Researcher: A glutamate on a helix of the target, Autoinducer 2-degrading protein LsrG from Thalassoglobus, meets both chains of this antibody Fv.

The target is: MFIVTVNFKAKPDKIEEFREAILFQAKSSRDNEAGCQQFDVVISQDDPSRFFVYEIYDDAAAFEVHKNSPHSAITGERVPDLIEERDLQIWTKIDG

The starting design is: VH: QVQLVQSGAEVKKPGASVKLSCKASGFSFKFSFISWVRQAPGQGLEWMGEIDLGNGETNYAQKFQGRVTITADTSTSTAYMELSSLRSEDTAVYYCARSKGFKDRKTGDTRGIGFSSWGQGTLVTVSS VL: DIQMTQSPSSLSASVGDKVTITCHASQGISFWLAWYQQKPGKAPKPLIYAASALKSGVPSRFSGGGSGADYTLTISSLQPEDFATYYCQQSDSLPFTFGQGTKVEIK

Computed backbone of the complex, before any changes:
């Protein structure tokens, strides 16, 4: 399994627009990518501008398909102007 | 309100260098690239290179490797392109252009969106 | 480097005509294809990104399509202000490369 996590901090005046953009990405990936097993978006209980995204793909090739999807291009046009921070990490699942 | 404002026209002799500026405003510097693209009179567009405004990394087209240097000063929101050893075929309008995206060495990159904003262009004339 | 070839190099058409411009990449570019409009003495103006996504503020008579190595720009009803040169550009891999341009002239 190929696991990706992303921490975002939205700009304070762009939180709702970012939420809309990331929820569109999540639904599009779940619905249209055969290799996307899971795509969760959660918000911090302490800071409404902080989002955590948890993504599971079949393998690295499935993640490449995700990056090359039309819905990911739409998100890539929207997100850079909506955020202050982005931190992407990659993990290997060892249990579960 | 994204704006890219470029420095004025230049006239140079062969063998000289030119350094052009591109002042940026209205977007997040951290998640943007600035490219330099030139257009010789009556010709098409040619990508020269880029700088990642988030981390300062550069990439150059092989044709310009060794002659072009692209830099940025985040405190003034200004990107620069210097082209050395000028020749008459370097006569062109030079554009700076913004693309949005992220470069991540772990996942490969990137951003395939194209250029969302362009500067007005700077004419560089190289003549003897 | 990925070679981008546009067809035709130029065309003349009347106001109201449907115009189609094609762009061929020397390898698949996974829809990472942009279209620009350039008028004389002006910077290129972005029209379309990701093969088919319309840039904000661009009239709906412009549309893009295609996949793999073959892409199109369509103007469904040509207007006088559409007189310009059009460029495709791949942004799949460095170096980014442009088609040679298609000059559209209004009859």
């Amino acid at each position: 399994m190929f696991i990706v996590t992303v921490n975002f901090k939205a700009k304070p005046d762009k939180i709702e627009e970012f939420r809309e953009a990331i929820l569109f990405q999540a639904k599009s990936s779940r619905d249209n990518e055969a290799g996307c097993q899971q795509f969760d978006v959660v918000i911090s209980q302490d800071d409404p501008s902080r989002f955590f995204v948890y993504e599971i793909y079949d393998d690295a090739a499935a993640f490449e398909v995700h990056k090359n999807s039309p819905h990911s291009a739409i998100t890539g046009e929207r997100v850079p102007d909506l955020i202050e921070e982005r931190d992407l990490q990659i993990w290997t699942k060892i249990d579960g | 309100q994204v704006q890219l404002v470029q420095s004025g026209a230049e006239v140079k002799k062969p063998g000289a260098s030119v350094k052009l500026s591109c002042k940026a405003s209205g977007f997040s510097f951290k998640f943007s690239f600035i490219s330099w693209v030139r257009q010789a009179p009556g010709q098409g567009l040619e990508w020269m290179g880029e700088i990642d405004l988030g981390n300062g990394e550069t990439n150059y087209a092989q044709k310009f490797q060794g002659r072009v240097t692209i830099t940025a000063d985040t405190s003034t929101s200004t990107a620069y392109m210097e082209l050395s050893s000028l020749r008459s075929e370097d006569t062109a309008v030079y554009y700076c252009a913004r693309s949005k995206g992220f470069k991540d060495r772990k996942t490969g990159d990137t951003r395939g969106i194209g250029f969302s904003s362009w500067g007005q262009g700077t004419l560089v004339t190289v003549s003897s | 480097d990925i070679q981008m070839t546009q067809s035709p190099s130029s065309l003349s058409a009347s106001v109201g005509d449907k115009v189609t411009i094609t762009c061929h990449a020397s390898q698949g570019i996974s829809f990472w294809l942009a279209w620009y409009q350039q008028k004389p003495g002006k910077a290129p103006k972005p029209l379309i990104y990701a093969a088919s996504a319309l840039k904000s503020g661009v009239p709906s008579r412009f549309s893009g399509g295609g996949s793999g190595a073959d892409y199109t720009l369509t103007i469904s009803s040509l207007q006088p202000e559409d007189f310009a040169t059009y460029y495709c550009q791949q942004s799949d891999s460095l170096p980014f490369t442009f088609g040679q341009g298609t000059k559209v002239e209004i009859k």

What surrounds that glutamate?

Modeller: The target's Glu77 lies near Pro80 and Asp81, with strands on one side and Asn68 and Pro70 on the other. Numbering is sequential along each chain. All structures and binding changes here are computed, not measured.

Researcher: If we introduce heavy-chain Arg98Ile and light-chain Phe31Tyr, should we expect improvement?

Modeller: No, expect a decline. In CDR-H3, isoleucine cannot keep Arg98's salt bridge to the target's Asp81, and heavy-chain Lys100 loses its bridge to Glu77. In CDR-L1, Phe31 packs against the target's Asn68, Ser69 and Pro70, whereas tyrosine keeps only Pro70.

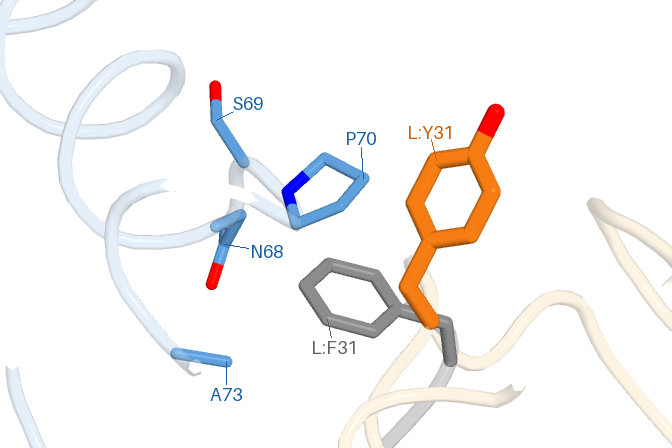
Light-chain Phe31Tyr near target Asn68, Ser69 and Pro70, with the old side chain gray, the new orange and target residues blue. In every panel, a dashed line is a polar contact in that particular model; some don't hold up in repeat predictions, and the text doesn't count them.

Researcher: Would heavy-chain Arg98Ser with Asp104Ser tighten or loosen the grip?

Modeller: Loosen it greatly, by prediction, leaving no reliable docking. Asp104 only grazes the target's Arg86 and Leu88, so I suspect the removal of Arg98's charge beside Asp81.

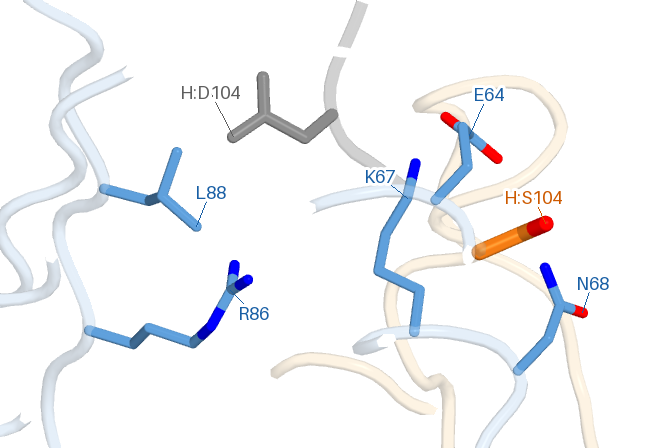
Heavy-chain Asp104Ser near target Arg86 and Leu88, overlaid on the earlier pose.

Researcher: What's the verdict on heavy-chain Phe31Val with Lys100Ala?

Modeller: Unfavourable, with much weaker predicted binding and no trustworthy structure. Phe31, in CDR-H1, covers the target's Pro80 and Ile83 through Arg86, while Lys100 bridges Glu77 and Asp81. Valine offers less surface, and alanine no charge.

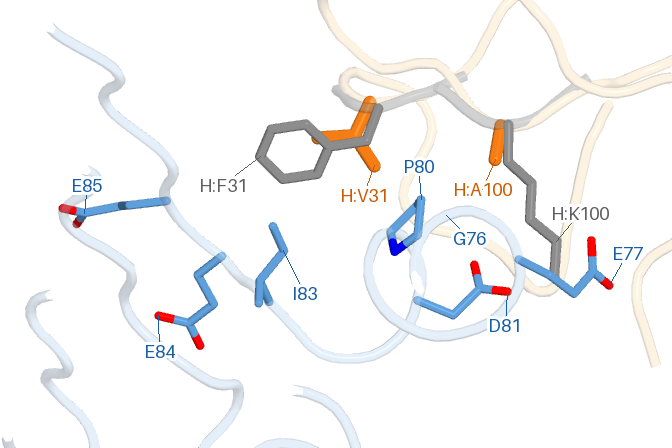
Heavy-chain Phe31Val and Lys100Ala near target Glu77, Pro80, Asp81 and Ile83, overlaid on the earlier pose.

Researcher: Does heavy-chain Phe31Arg with light-chain Phe31Ser reduce affinity?

Modeller: Yes, predicted affinity falls sharply, and placement becomes uncertain. Both rings lie against target prolines, Pro80 and Pro70 respectively, which charged or small polar side chains probably cover poorly.

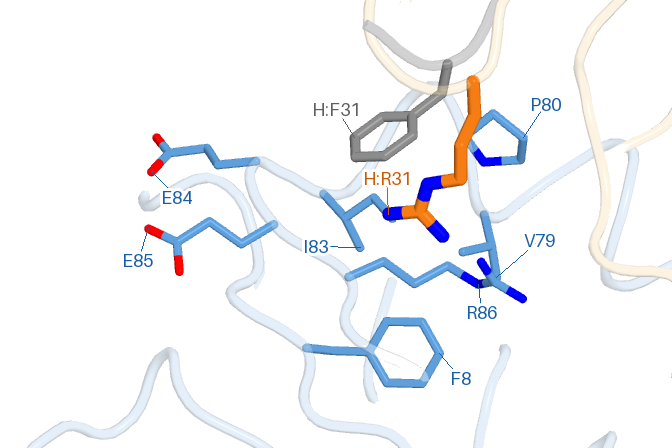
Heavy-chain Phe31Arg near target Pro80, Ile83 and Arg86, overlaid on the earlier pose.

Researcher: Is heavy-chain Lys100Trp with Phe102Ala worth synthesizing for tighter binding?

Modeller: No, it is predicted to bind far worse, without a settled pose. Tryptophan cannot form Lys100's salt bridges, and alanine is presumably too small to replace Phe102 against the target's Val79, Pro80, Ile83 and Arg86.

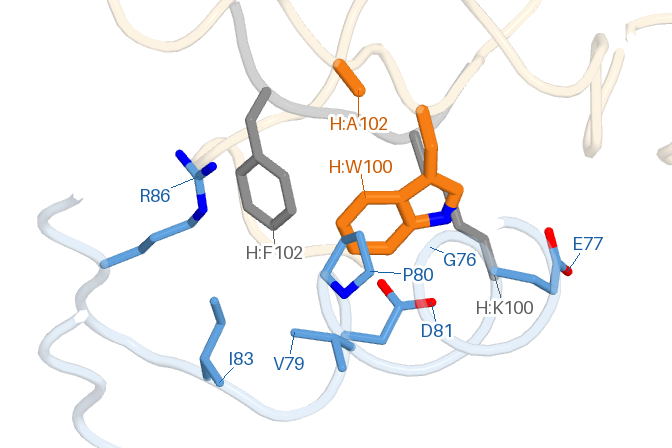
Heavy-chain Lys100Trp and Phe102Ala near target Glu77, Pro80, Asp81 and Ile83, overlaid on the earlier pose.

Researcher: Should we expect improvement from heavy-chain Lys30Arg with Lys106Phe?

Modeller: Yes, improvement is expected, and both enter the running best. Lys30's hydrogen bond to the target's Glu84 backbone gives way to glancing contact. Lys106 hydrogen-bonds to the target's Gln89 and touches Ile90, whereas phenylalanine lies along Leu88, Gln89 and Ile90. A ring plausibly suits that largely hydrophobic strand, though neither replacement is tested alone.

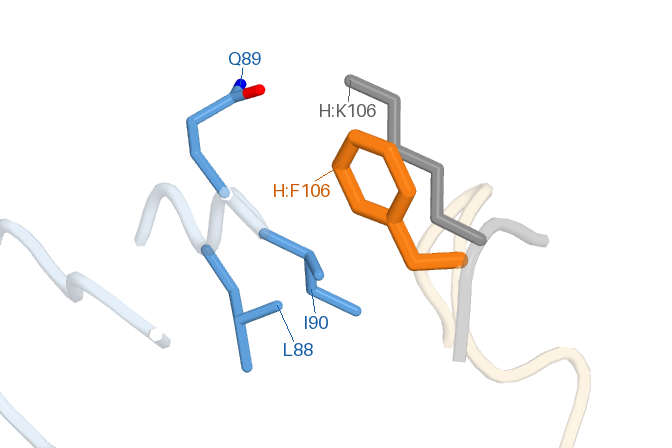
Heavy-chain Lys106Phe beside target Leu88, Gln89 and Ile90.

Researcher: Would heavy-chain Arg30Trp with light-chain Tyr49His tighten or loosen the grip?

Modeller: Loosen it considerably in the model, with no dependable complex. Arg30 only brushes the target's Glu84 to Arg86, where tryptophan may be too bulky. Histidine puts a smaller, more polar ring where framework residue Tyr49 rests on Glu77.

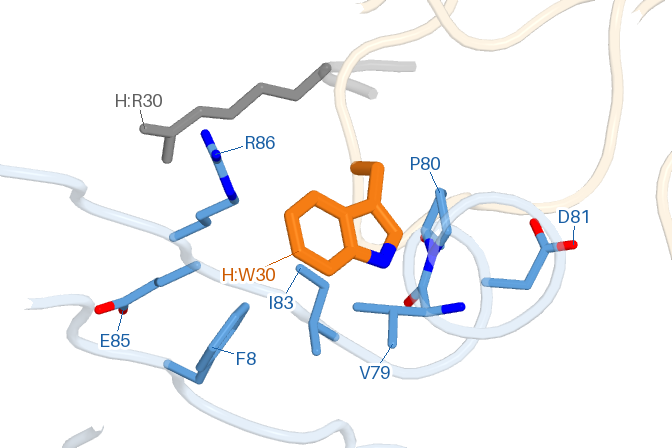
Heavy-chain Arg30Trp near target Ile83, Glu85 and Arg86, overlaid on the earlier pose.

Researcher: What's the verdict on heavy-chain Phe31Arg and Phe106Lys with light-chain Trp32His and Tyr49Arg?

Modeller: Strongly unfavourable by prediction, and the docking is unresolved. Aromatic packing is stripped from across the interface, including Trp32, which hydrogen-bonds to the target's Asn68 and touches Ala73. The blame cannot be divided.

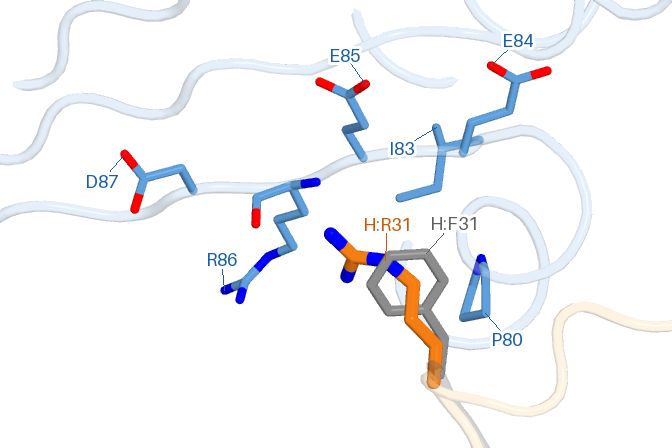
Heavy-chain Phe31Arg near target Pro80, Ile83 and Glu85, overlaid on the earlier pose.

Researcher: Do heavy-chain Ser28Gln, Lys100Asn and Arg111His with light-chain Tyr49Asn reduce affinity?

Modeller: Yes, computed affinity drops steeply, with no credible pose. Ser28 makes only light contact, but Arg111 hydrogen-bonds to the target's Asn68. The asparagines remove both a charge and a ring from around Glu77, which may matter most.

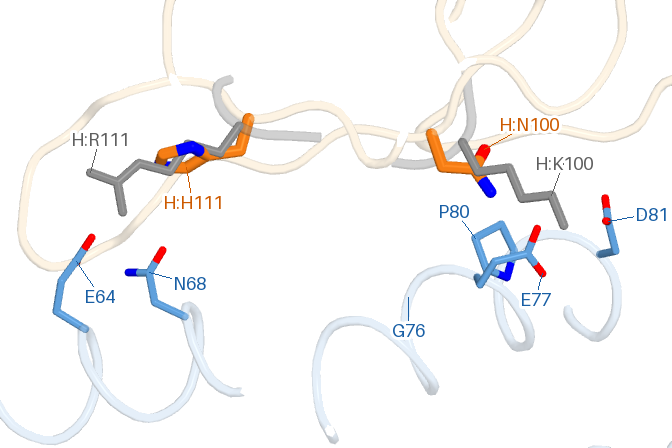
Heavy-chain Lys100Asn and Arg111His near target Asn68, Glu77 and Asp81, overlaid on the earlier pose.

Researcher: Is heavy-chain Asp109Thr with light-chain Tyr49Phe worth making?

Modeller: No, predicted binding is far worse and the placement unreliable. Asp109 just reaches the target's Lys67, so some charge attraction may go, while Tyr49 loses only its hydroxyl. The contacts don't explain so large a drop.

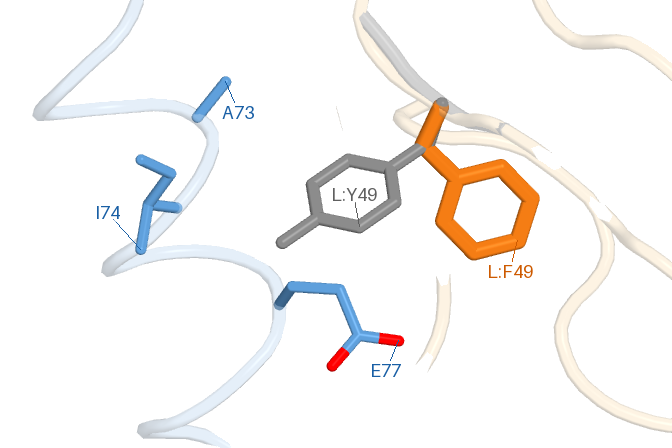
Light-chain Tyr49Phe near target Ala73, Ile74 and Glu77, overlaid on the earlier pose.

Researcher: If we pair heavy-chain Gly108Asn with light-chain Tyr49Phe, should the binder improve?

Modeller: No, expect a steep decline and no clear docking. Gly108 has no stable target contact, and phenylalanine retains the ring that meets Glu77, so the cause is unclear.

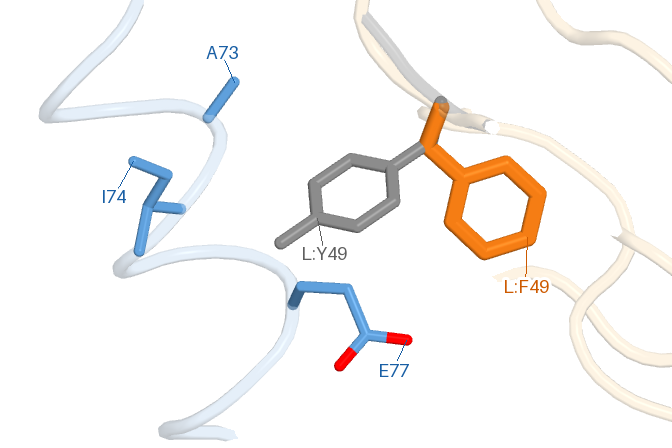
Light-chain Tyr49Phe beside target Ile74 and Glu77, overlaid on the earlier pose.

Researcher: Would light-chain Phe31Leu with Lys55Gln tighten or loosen the grip?

Modeller: Loosen it greatly, in a prediction where the antibody sits differently. Lys55, in CDR-L2, forms a salt bridge with the target's Glu77, while glutamine finds no steady partner. Leu31 keeps the target's Pro70 but trades Asn68 and Ser69 for Asn32.

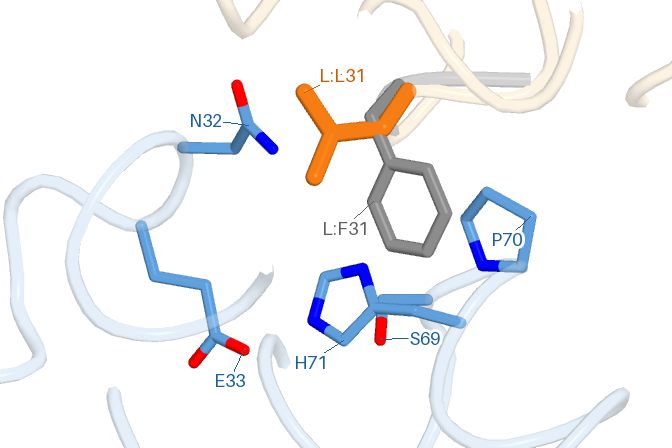
Light-chain Phe31Leu near target Asn32 and Pro70, with the old binder overlaid on the new pose.

Researcher: What's the verdict on heavy-chain Gly101Thr, Asp109Trp and Arg111Lys with light-chain Phe31Tyr?

Modeller: Unfavourable, with far weaker modelled binding. Thr101 loses glycine's faint contact with the target's Pro80, and Trp109 still only grazes Lys67. The shorter Lys111 gives up the hydrogen bond to Asn68. Tyr31 loses steady contact, again packing less than phenylalanine.

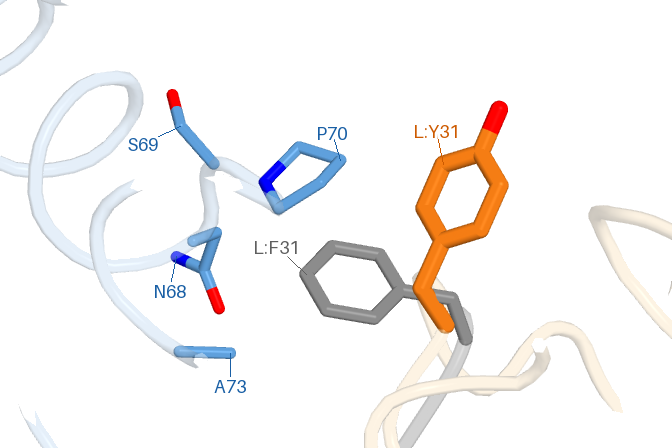
Light-chain Phe31Tyr near target Asn68, Ser69 and Pro70.

Researcher: Do heavy-chain Ser99Arg and Gly108Asn with light-chain Tyr49Phe and Lys55Gln reduce affinity?

Modeller: No, predicted affinity increases, and all four join the running best. Phe49 adds the target's Ile74 to its Glu77 contact, a natural fit for a nonpolar ring. Gln55 replaces the salt bridge to Glu77 with a hydrogen bond. Neither heavy-chain position holds the target, before or after. Only Ser99Arg is absent from earlier losing variants, so it might act indirectly, but the combination could equally be responsible.

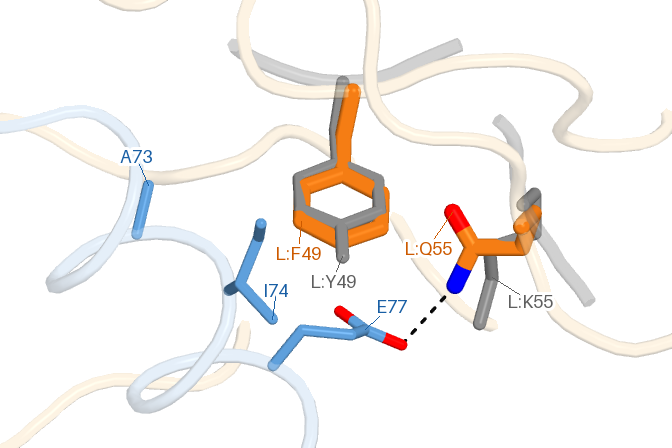
Light-chain Tyr49Phe and Lys55Gln near target Ala73, Ile74 and Glu77.

Researcher: Is heavy-chain Arg98Ile, Phe102Lys, Asp109Asn and Ser116Arg worth synthesizing?

Modeller: No, it is expected to bind far worse, with no convincing complex. Asp109 and Ser116 merely skim the target's Asn68 and Glu77. Likelier causes are removing Arg98's bridge to Asp81 and putting a charge on the hydrophobic patch under Phe102.

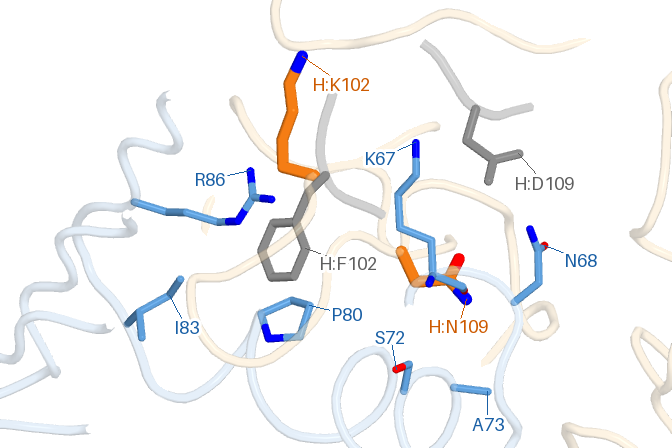
Heavy-chain Phe102Lys and Asp109Asn near target Asn68, Pro80 and Ile83, overlaid on the earlier pose.

Researcher: If we introduce heavy-chain Asn55Asp and light-chain Phe31Leu, should we expect improvement?

Modeller: Yes, improvement is predicted, and both are carried forward. Heavy-chain position 55, in CDR-H2, has no steady target contact either way. Leu31 drops the target's Ser69 but keeps Asn68 and Pro70. Heavy-chain Ser28 gains a hydrogen bond to the target's Lys11, and heavy-chain Ile113 reaches Gly76, suggesting slight reseating. Phe31Leu also appears in a losing variant, so context seems to matter.

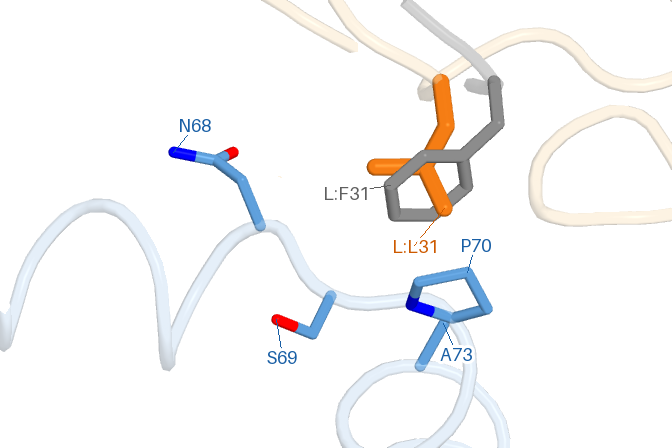
Light-chain Phe31Leu near target Asn68, Ser69 and Pro70.

Researcher: Would heavy-chain Phe31Leu, Arg105Ser, Arg111Glu and Ile113Tyr tighten or loosen the grip?

Modeller: Loosen it markedly, by prediction, leaving the pose in doubt. Arg105 hydrogen-bonds to the target's Gln89, and Arg111 now bridges Glu64, which glutamate would probably repel. Leucine lacks Phe31's broad face, and tyrosine may crowd Ile113's place against the target's Ala73, Gly76 and Glu77.

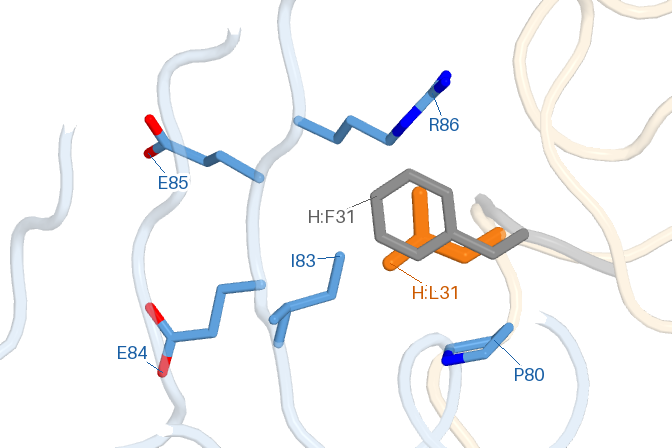
Heavy-chain Phe31Leu near target Pro80, Ile83 and Arg86.

Researcher: Which design is best overall?

Modeller: The one carrying heavy-chain Lys30Arg, Asn55Asp, Ser99Arg, Lys106Phe and Gly108Asn with light-chain Phe31Leu, Tyr49Phe and Lys55Gln. Its predicted binding is far better than the start's, with a confidently modelled interface.

Its sequence is: VH: QVQLVQSGAEVKKPGASVKLSCKASGFSFRFSFISWVRQAPGQGLEWMGEIDLGDGETNYAQKFQGRVTITADTSTSTAYMELSSLRSEDTAVYYCARRKGFKDRFTNDTRGIGFSSWGQGTLVTVSS VL: DIQMTQSPSSLSASVGDKVTITCHASQGISLWLAWYQQKPGKAPKPLIFAASALQSGVPSRFSGGGSGADYTLTISSLQPEDFATYYCQQSDSLPFTFGQGTKVEIK

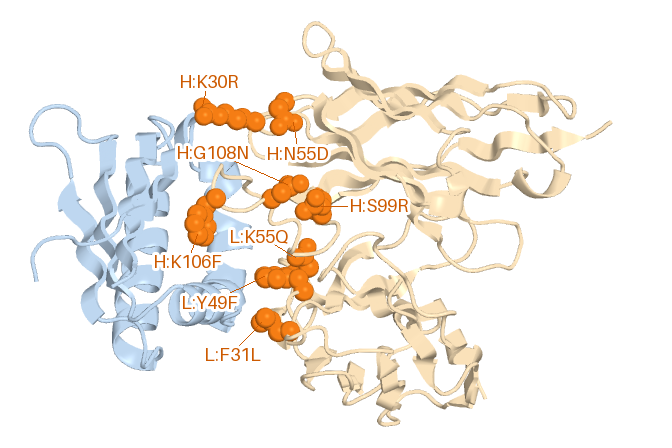
The final complex, with the target pale blue, the binder pale orange and side chains that differ from the start as orange spheres.

Researcher: What does this target want from a binder?

Modeller: The predictions favor positive charge at heavy-chain Arg98 and Lys100 for the target's Glu77 and Asp81, and aromatic rings at heavy-chain Phe31 and Phe102 over Pro80 and Ile83. Further out, they favor heavy-chain Phe106 on the target's Ile90, Ile113 against the helix, and polar pairings of Ser28 with Lys11, Arg105 with Gln89, Asp109 with Lys67, and Arg111 with Glu64 and Asn68. On the light chain, they favor Trp32 at the target's Asn68, hydrophobic packing from position 31 on Pro70, and phenylalanine or tyrosine at 49 against Glu77.

They disfavor neutralizing the central charges or making the central rings small or charged. Every variant changes several residues, so these preferences are inferences, and a replacement that loses in one combination can belong to a better design in another.